Target, a DUF7674 domain-containing protein from Mucilaginibacter: MSAWRKRAIECLPSLKKDFEDPQTSIYGVFMELLPVTVASHKSNNVAQLKKNYDFAEWCFRQKSENLWNAAGVSFYEHLGDKSETL

Starting antibody Fv, with heavy (HC) and light (LC) chains each numbered sequentially: VH: EVKLQESGGGLVQPGGSMKLSCVASGFTFSDAWLSWVRQSPEKGLEWVAEIDPQKLGGATHYAESVKGKFIISRDDSKSRLYLQMNSLRAEDTGIYYCVLLYTGPYQMIYWGQGTSVTVSS VL: DIQLTQSPAFMAASPGEKVTITCSVSSSDDIDELHWYQQKSETSPKPWIYGTSTLASGVPVRFSGSGSGTSYSLTISSMEAEDAATYYCQQDEVGSSTFGGGTKLEIK

A model of the two together, with the target as the first chain:
């Protein structure tokens, strides 16, 4: 199992089966992570926020275009769009 | 310093059993994703089995060639990974490596030095 | 079910030559990233390139990795004697991990 899948499972263990599905892409992972991040901001869930941002930051630092592009366009850009509701 | 040391290999007859052990130090063992990989001249490198961190349910995964024969397990209190090998055949001969993935701030992959398993009459 | 085919199985290169080792994947869209290991005689494999193109710690910058889909490569821009080794590619999908057959690289 790839490193980004293992890290995604560590971040959202309840979605382990979904993240183990070969059809689930890194973009699909961020589509699941984004609403959890928004909800965690609203509920002040600091532990979950740390996990979610640590995962996104790790992806963004990778040399793989799929990983850093997914973190940028599917996560950070969408959080910027939602900052007005935070 | 991260250290991995395999043990328990040796000579065994076909149909026999053997238990490999890997002791680890220099990191938080309970956070690690752990696996066994073997190497032979005929088949090269083969993934054998993997076990998840206990906090994620400790699920085990096996290569098709060893399902029903091998059992991977971990003891986090002793920082040990195990491989119970049963119904051994000549094609199970090889060097067995303990492999560890730690997903901390820097991704780190470590391989032990290996332990030799020979299945021969 | 994912099979990796490395090419060539054996090669020799003179100091300073460019070296390219290829890893082909049996089915398109089956993997996101490919890893490379270096193995020298009587030692364990060492992580060399991970995530298709990221050099492991201590790997000389003359090494590079590239590829996508079903075709991946490891390149040495200028061969050195210490680069003589066997190189393996690996894919690591869920419930499955497979290695290529290896490419033995010798110095001329």
């Amino acid at each position: 199992m790839s490193a980004w899948r293992k890290r995604a499972i560590e971040c959202l263990p309840s979605l382990k089966k979904d993240f183990e599905d070969p059809q689930t892409s890194i973009y699909g992972v961020f589509m699941e992570l984004l609403p959890v991040t928004v909800a965690s901001h609203k509920s002040n869930n600091v532990a979950q926020l740390k996990k979610n941002y640590d995962f996104a930051e790790w992806c963004f630092r990778q040399k793989s275009e799929n990983l850093w592009n997914a973190a940028g366009v599917s996560f950070y850009e969408h959080l910027g769009d939602k900052s007005e509701t935070l | 310093e991260v250290k991995l040391q395999e043990s328990g290999g040796g000579l065994v007859q076909p149909g026999g059993s053997m238990k490999l052990s890997c002791v680890a130090s220099g990191f938080t063992f309970s956070d690690a994703w752990l696996s066994w990989v073997r190497q032979s001249p005929e088949k090269g490198l083969e993934w054998v089995a993997e076990i998840d961190p206990q906090k994620l349910g400790g699920a085990t995964h096996y290569a098709e060639s060893v399902k029903g024969k091998f059992i991977i397990s971990r003891d986090d209190s002793k920082s040990r990974l195990y491989l119970q090998m049963n119904s051994l055949r000549a094609e199970d001969t090889g060097i067995y490596y303990c492999v560890l993935l730690y997903t901390g701030p820097y991704q780190m992959i470590y391989w032990g030095q290996g332990t030799s398993v020979t299945v021969s009459s | 079910d994912i099979q990796l085919t490395q090419s060539p199985a054996f090669m020799a290169a003179s100091p300073g030559e460019k070296v390219t080792i290829t890893c082909s994947v049996s089915s398109s869209d089956d993997i996101d990233e490919l890893h490379w290991y270096q193995q020298k005689s009587e030692t364990s494999p060492k992580p060399w390139i991970y995530g298709t193109s990221t050099l492991a710690s201590g790997v000389p910058v003359r090494f590079s990795g590239s590829g996508s889909g079903t075709s991946y490569s490891l390149t040495i821009s200028s061969m050195e004697a210490e680069d003589a080794a066997t190189y393996y590619c690996q894919q690591d999908e869920v419930g499955s991990s497979t290695f290529g057959g290896g490419t033995k690289l010798e110095i001329k």

All structures and binding outcomes were computed rather than measured.

## Variant 1: LC 92

LC p.Asp92Gly left predicted binding about the same and was not kept. In CDR-L3, Asp92 had rested against target Met1 and Ser2, hydrogen-bonding to both backbones. Glycine only grazed Ser2, but LC Asp32 gained a backbone hydrogen bond to target Ser64, which may have compensated.

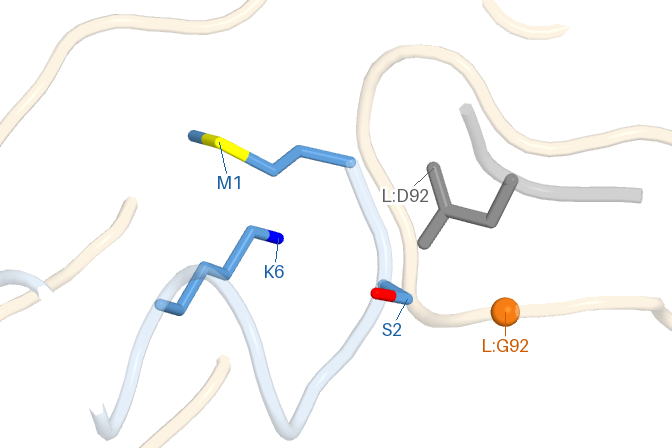
LC p.Asp92Gly beside target Met1, Ser2 and Lys6, with the old side chain gray, the new orange and target residues blue. Dashes in these pictures mark polar contacts in a single prediction; the text goes by what most predictions agree on, which may be fewer bonds.

## Variant 2: LC 94

With LC p.Val94Arg, predicted affinity was essentially unchanged, so valine stayed. It had lain against target Met1, Arg5 and Glu20, whereas arginine merely brushed Pro22. LC Glu93 also lost its backbone bond to Met1, suggesting that these CDR-L3 contacts contributed little.

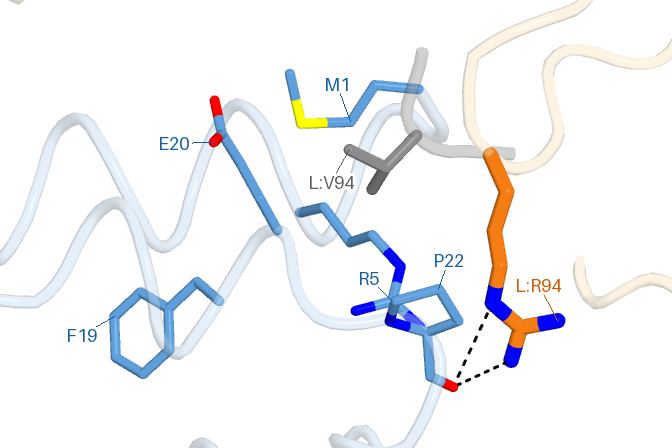
LC p.Val94Arg with target Met1, Arg5, Glu20 and Pro22.

## Variant 3: HC 107 and LC 93

Combining HC p.Gln107Tyr with LC p.Glu93Gln weakened predicted binding, and both were dropped. HC Gln107 had skimmed target Ala3, Arg7 and Trp58, while LC Glu93 had formed a salt bridge with target Arg5. The variant could not be placed reliably, and the effects of added bulk and lost charge could not be separated.

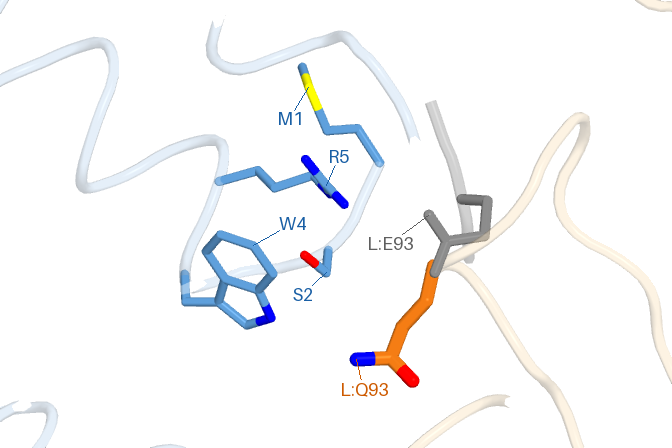
LC p.Glu93Gln near target Met1, Ser2, Trp4 and Arg5.

## Variant 4: HC 33

HC p.Trp33Gly was a predicted loss and was discarded. The CDR-H1 tryptophan had covered target Met1, Lys6 and Glu10 and hydrogen-bonded to Glu10. Glycine offers neither a broad surface nor a side-chain donor, which probably explains why no dependable pose emerged.

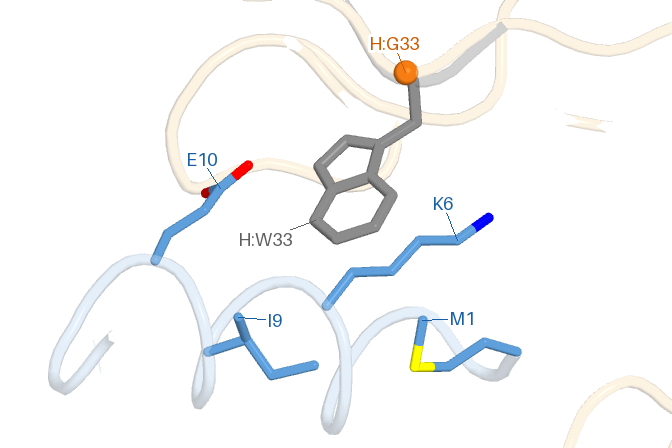
HC p.Trp33Gly laid onto the earlier pose, with target Met1, Lys6, Ile9 and Glu10.

## Variant 5: HC 56 and LC 32

The variant carrying HC p.Leu56His and LC p.Asp32Arg was predicted to bind more weakly and was set aside. HC Leu56 had made hydrophobic contact with target Ile9 and Pro13, and LC Asp32 had hydrogen-bonded to target Trp4. The new pose was uncertain; either the added polarity or the charge reversal could have been responsible.

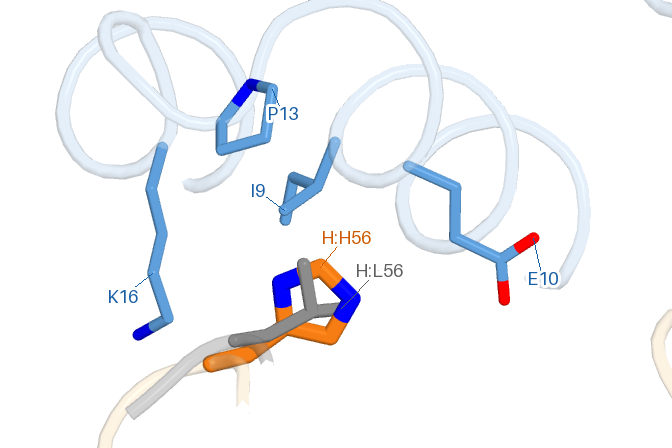
HC p.Leu56His beside target Ile9 and Pro13.

## Variant 6: LC 33

Predicted affinity was lower after LC p.Glu33Lys, so glutamate was retained. This CDR-L1 residue had only fringe contact with target Trp4 and Leu67, too little to explain the result, and the variant had no reliable pose. Repulsion from the target's basic Arg5–Arg7 stretch was one possibility.

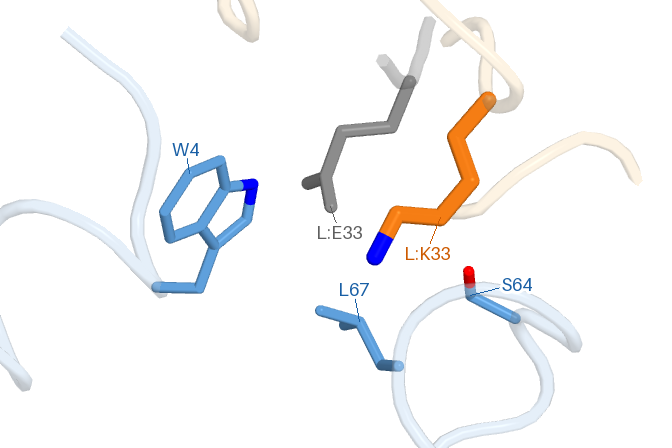
LC p.Glu33Lys with target Trp4, Ser64 and Leu67.

## Variant 7: LC 93 and 94

Together, LC p.Glu93Leu and LC p.Val94Thr made no clear difference to predicted binding and were not adopted. Leucine gave up the salt bridge to target Arg5. Threonine gained a backbone hydrogen bond to target Met1 as LC positions 92 and 93 lost theirs. The salt bridge therefore appeared dispensable.

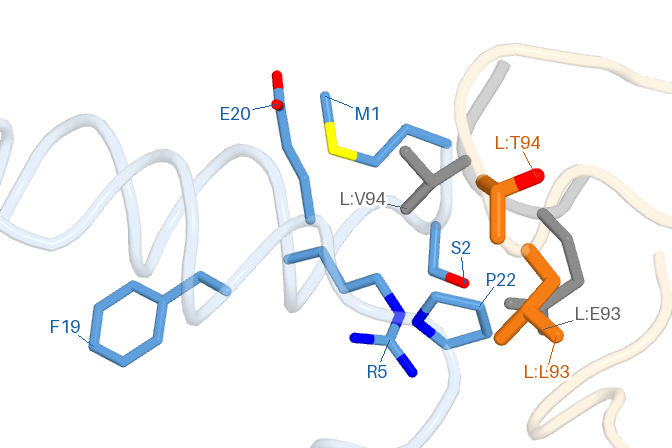
LC p.Glu93Leu and p.Val94Thr near target Met1, Ser2, Arg5 and Glu20.

## Variant 8: LC 51

LC p.Gly51Ile strengthened predicted binding, and this variant replaced the starting sequence as the working design. Glycine in CDR-L2 had made no consistent contact, whereas isoleucine nestled against target Trp58 and Leu67, plausibly burying hydrophobic surface. CDR-L1 also gained contacts with target Ser2, Ala3 and Arg5, while CDR-L3 loosened its hold on Met1.

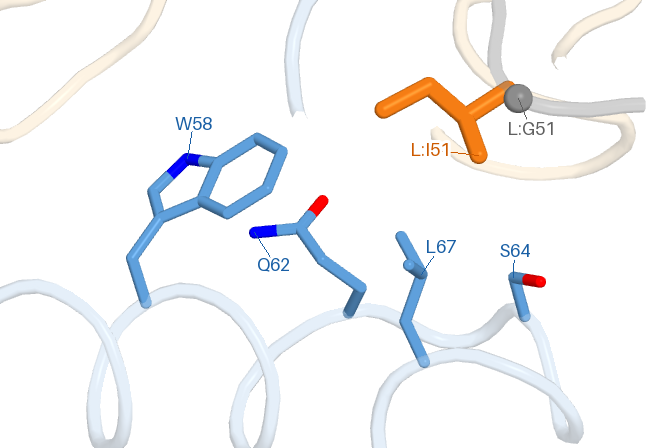
LC p.Gly51Ile with target Trp58, Gln62, Ser64 and Leu67.

## Variant 9: HC 103

HC p.Thr103Arg lowered predicted affinity and was rejected. In CDR-H3, threonine had fitted against target Arg7 and Glu10, with hydrogen bonds to both. The variant adopted a different pose, its arginine meeting target Trp68 and bonding to the Phe60 and Gln62 backbones. A long cationic side chain probably did not suit the original site beside Arg7.

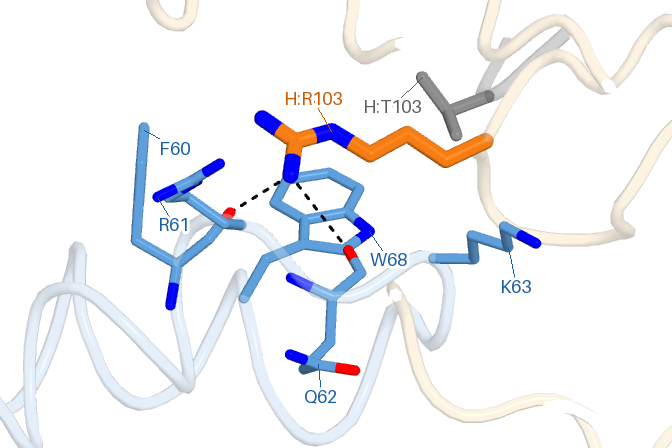
HC p.Thr103Arg with target Phe60, Gln62 and Trp68, the old binder laid onto the new pose.

## Variant 10: LC 53

LC p.Ser53His brought a predicted gain and joined the working design. Serine had scarcely reached target Lys63 and Ser64, but histidine sat against both. Its larger ring likely closed a gap between CDR-L2 and this target loop.

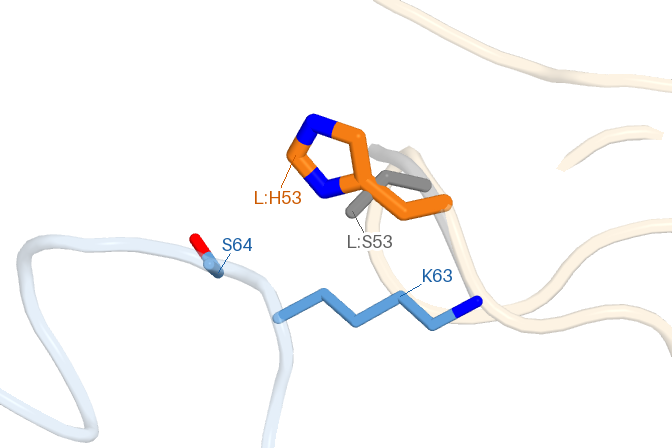
LC p.Ser53His beside target Lys63 and Ser64.

## Variant 11: LC 53 and 94

With LC p.His53Trp and LC p.Val94Tyr, predicted binding was weaker, and neither was kept. Tryptophan still met target Lys63 and Ser64, but tyrosine lost valine's contacts with target Arg5 and Glu20 and only grazed Pro22. LC Asp32 let go of target Ser2 and Trp4, although LC Asp92 gained a backbone bond to Ser2. Either bulky ring may have shifted the light chain's fit.

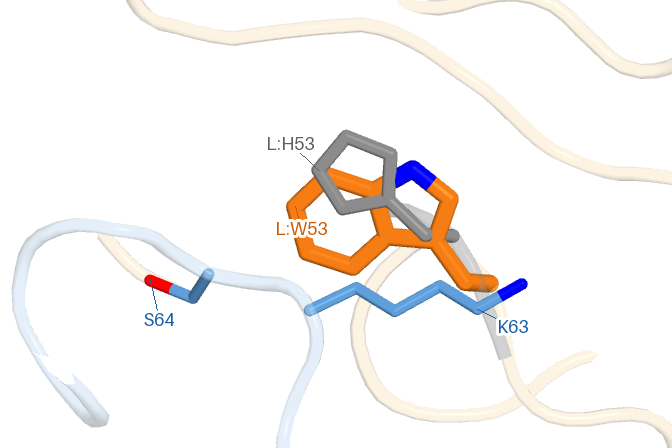
LC p.His53Trp beside target Lys63 and Ser64.

## Variant 12: HC 33

HC p.Trp33Phe caused a large predicted loss, so tryptophan remained. It had contacted target Met1, Lys6 and Ile9 and hydrogen-bonded to Glu10. Phenylalanine, like glycine, yielded no trustworthy pose, suggesting that the site needed the indole's size, its NH donor or both.

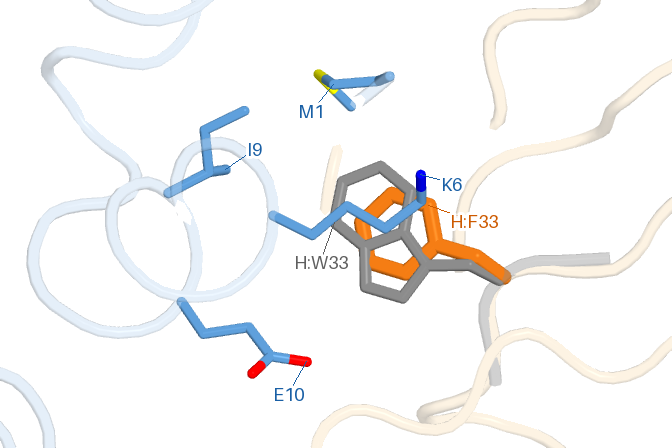
HC p.Trp33Phe with target Met1, Lys6, Ile9 and Glu10.

## Variant 13: HC 56 and 101

Pairing HC p.Leu56Val with HC p.Leu101Ala gave lower predicted affinity, and both leucines stayed. Valine preserved contact with target Ile9 and Pro13, but alanine hardly reached Lys6. HC Trp33 lost its contacts with target Met1 and Ile9 and its bond to Glu10. A new salt bridge from HC Lys55 to Glu10, and HC Tyr102 settling against Lys6, apparently did not compensate. Neither mutation was tested alone.

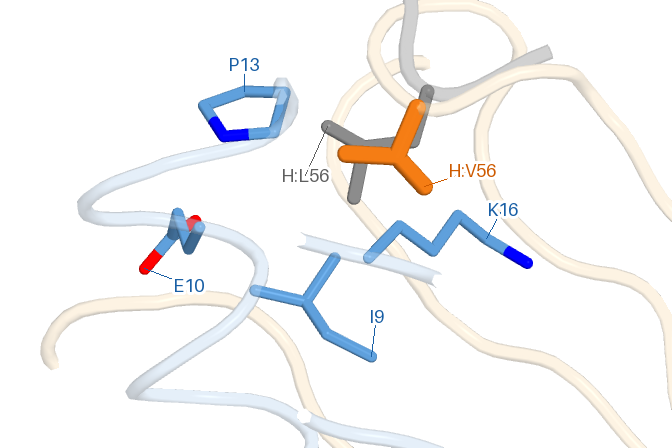
HC p.Leu56Val beside target Ile9 and Pro13.

## Variant 14: HC 59

The HC p.Ala59Leu variant was predicted to bind more weakly and was dropped. At this CDR-H2 position, both side chains made only glancing contact with target Lys16, so the contacts did not explain the result.

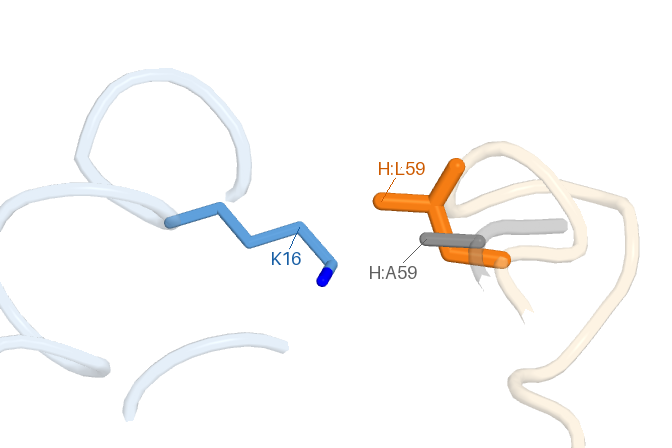
HC p.Ala59Leu near target Lys16.

## Variant 15: LC 92 and 93

After LC p.Asp92Glu and LC p.Glu93Met, predicted affinity was higher, and both entered the working design. LC Glu92 kept the contacts with target Met1 and Ser2 and added a hydrogen bond to the Met1 backbone, perhaps through its longer reach. LC position 93 only brushed Met1 before and after. Either the new bond or the removed charge could have helped, and neither mutation was isolated.

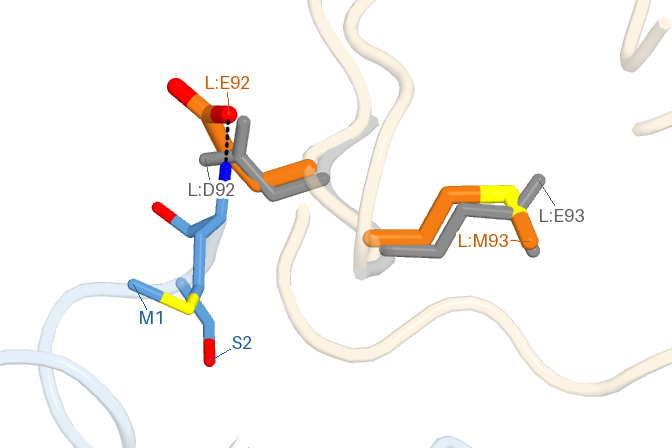
LC p.Asp92Glu and p.Glu93Met with target Met1 and Ser2.

## Variant 16: HC 55 and LC 51

HC p.Lys55Ile with LC p.Ile51Gly weakened predicted binding, leaving the working design unchanged. HC position 55 had no persistent target contact in either form. LC Gly51 lost isoleucine's contacts with target Trp58 and Leu67 and its backbone bond to Ser64, and LC Glu33 released target Trp4. Given variant 8, the reversion was the likelier cause.

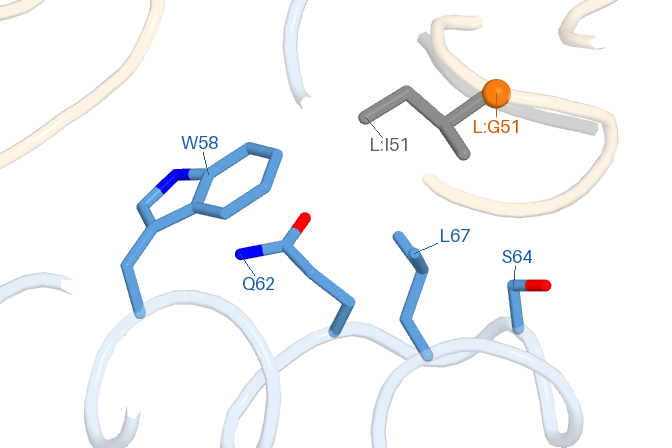
LC p.Ile51Gly with target Trp58, Gln62, Ser64 and Leu67.

## Final design

Variant 15 was the best overall, carrying LC p.Gly51Ile, p.Ser53His, p.Asp92Glu and p.Glu93Met with an unchanged HC. It was predicted to bind far more tightly than the starting design, with moderate confidence in the modelled interface.

Final sequence: VH: EVKLQESGGGLVQPGGSMKLSCVASGFTFSDAWLSWVRQSPEKGLEWVAEIDPQKLGGATHYAESVKGKFIISRDDSKSRLYLQMNSLRAEDTGIYYCVLLYTGPYQMIYWGQGTSVTVSS VL: DIQLTQSPAFMAASPGEKVTITCSVSSSDDIDELHWYQQKSETSPKPWIYITHTLASGVPVRFSGSGSGTSYSLTISSMEAEDAATYYCQQEMVGSSTFGGGTKLEIK

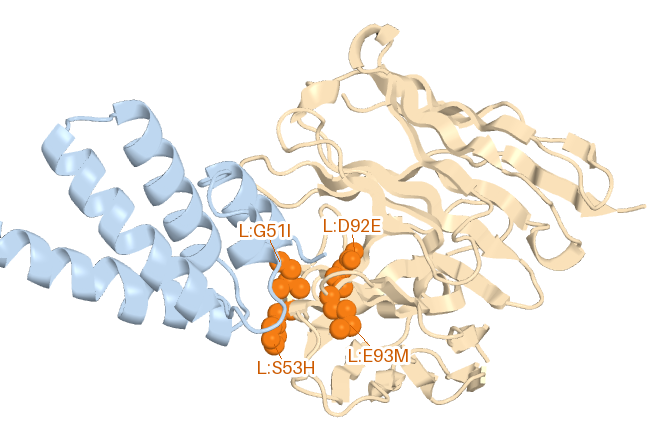
The final complex, with the target pale blue, the binder pale orange and side chains that differ from the start as orange spheres.

## What the predictions favored

On the heavy chain, the predictions favored preserving the residues facing the target's first helix. HC Trp33 supplied a broad ring and a hydrogen bond to target Glu10, and the small, polar HC Thr103 fitted beside target Arg7 and Glu10. Leucines at HC 56 and 101 covered target Ile9, Pro13 and Lys6, though they were changed only in double mutants. The salt bridges from HC Glu50 and Asp52 to target Lys6 and Lys16 went untested.

The predicted gains came from the light chain: a hydrophobic isoleucine at LC 51 against target Trp58 and Leu67, histidine at LC 53 against target Lys63 and Ser64, and the LC Glu92–Met93 pair at the target's N-terminus. Acidic LC Asp32 and Glu33 engaged target Ser2 through Arg5. LC positions 92 to 94 tolerated several substitutions and appeared the least demanding.

The predictions argued against shrinking HC Trp33, putting leucine at HC 59, and introducing positive charge at HC 103 or LC 33. Arginine at LC 32 and large aromatics at LC 53, LC 94 or HC 107 also warranted caution, although each was tried only alongside another mutation.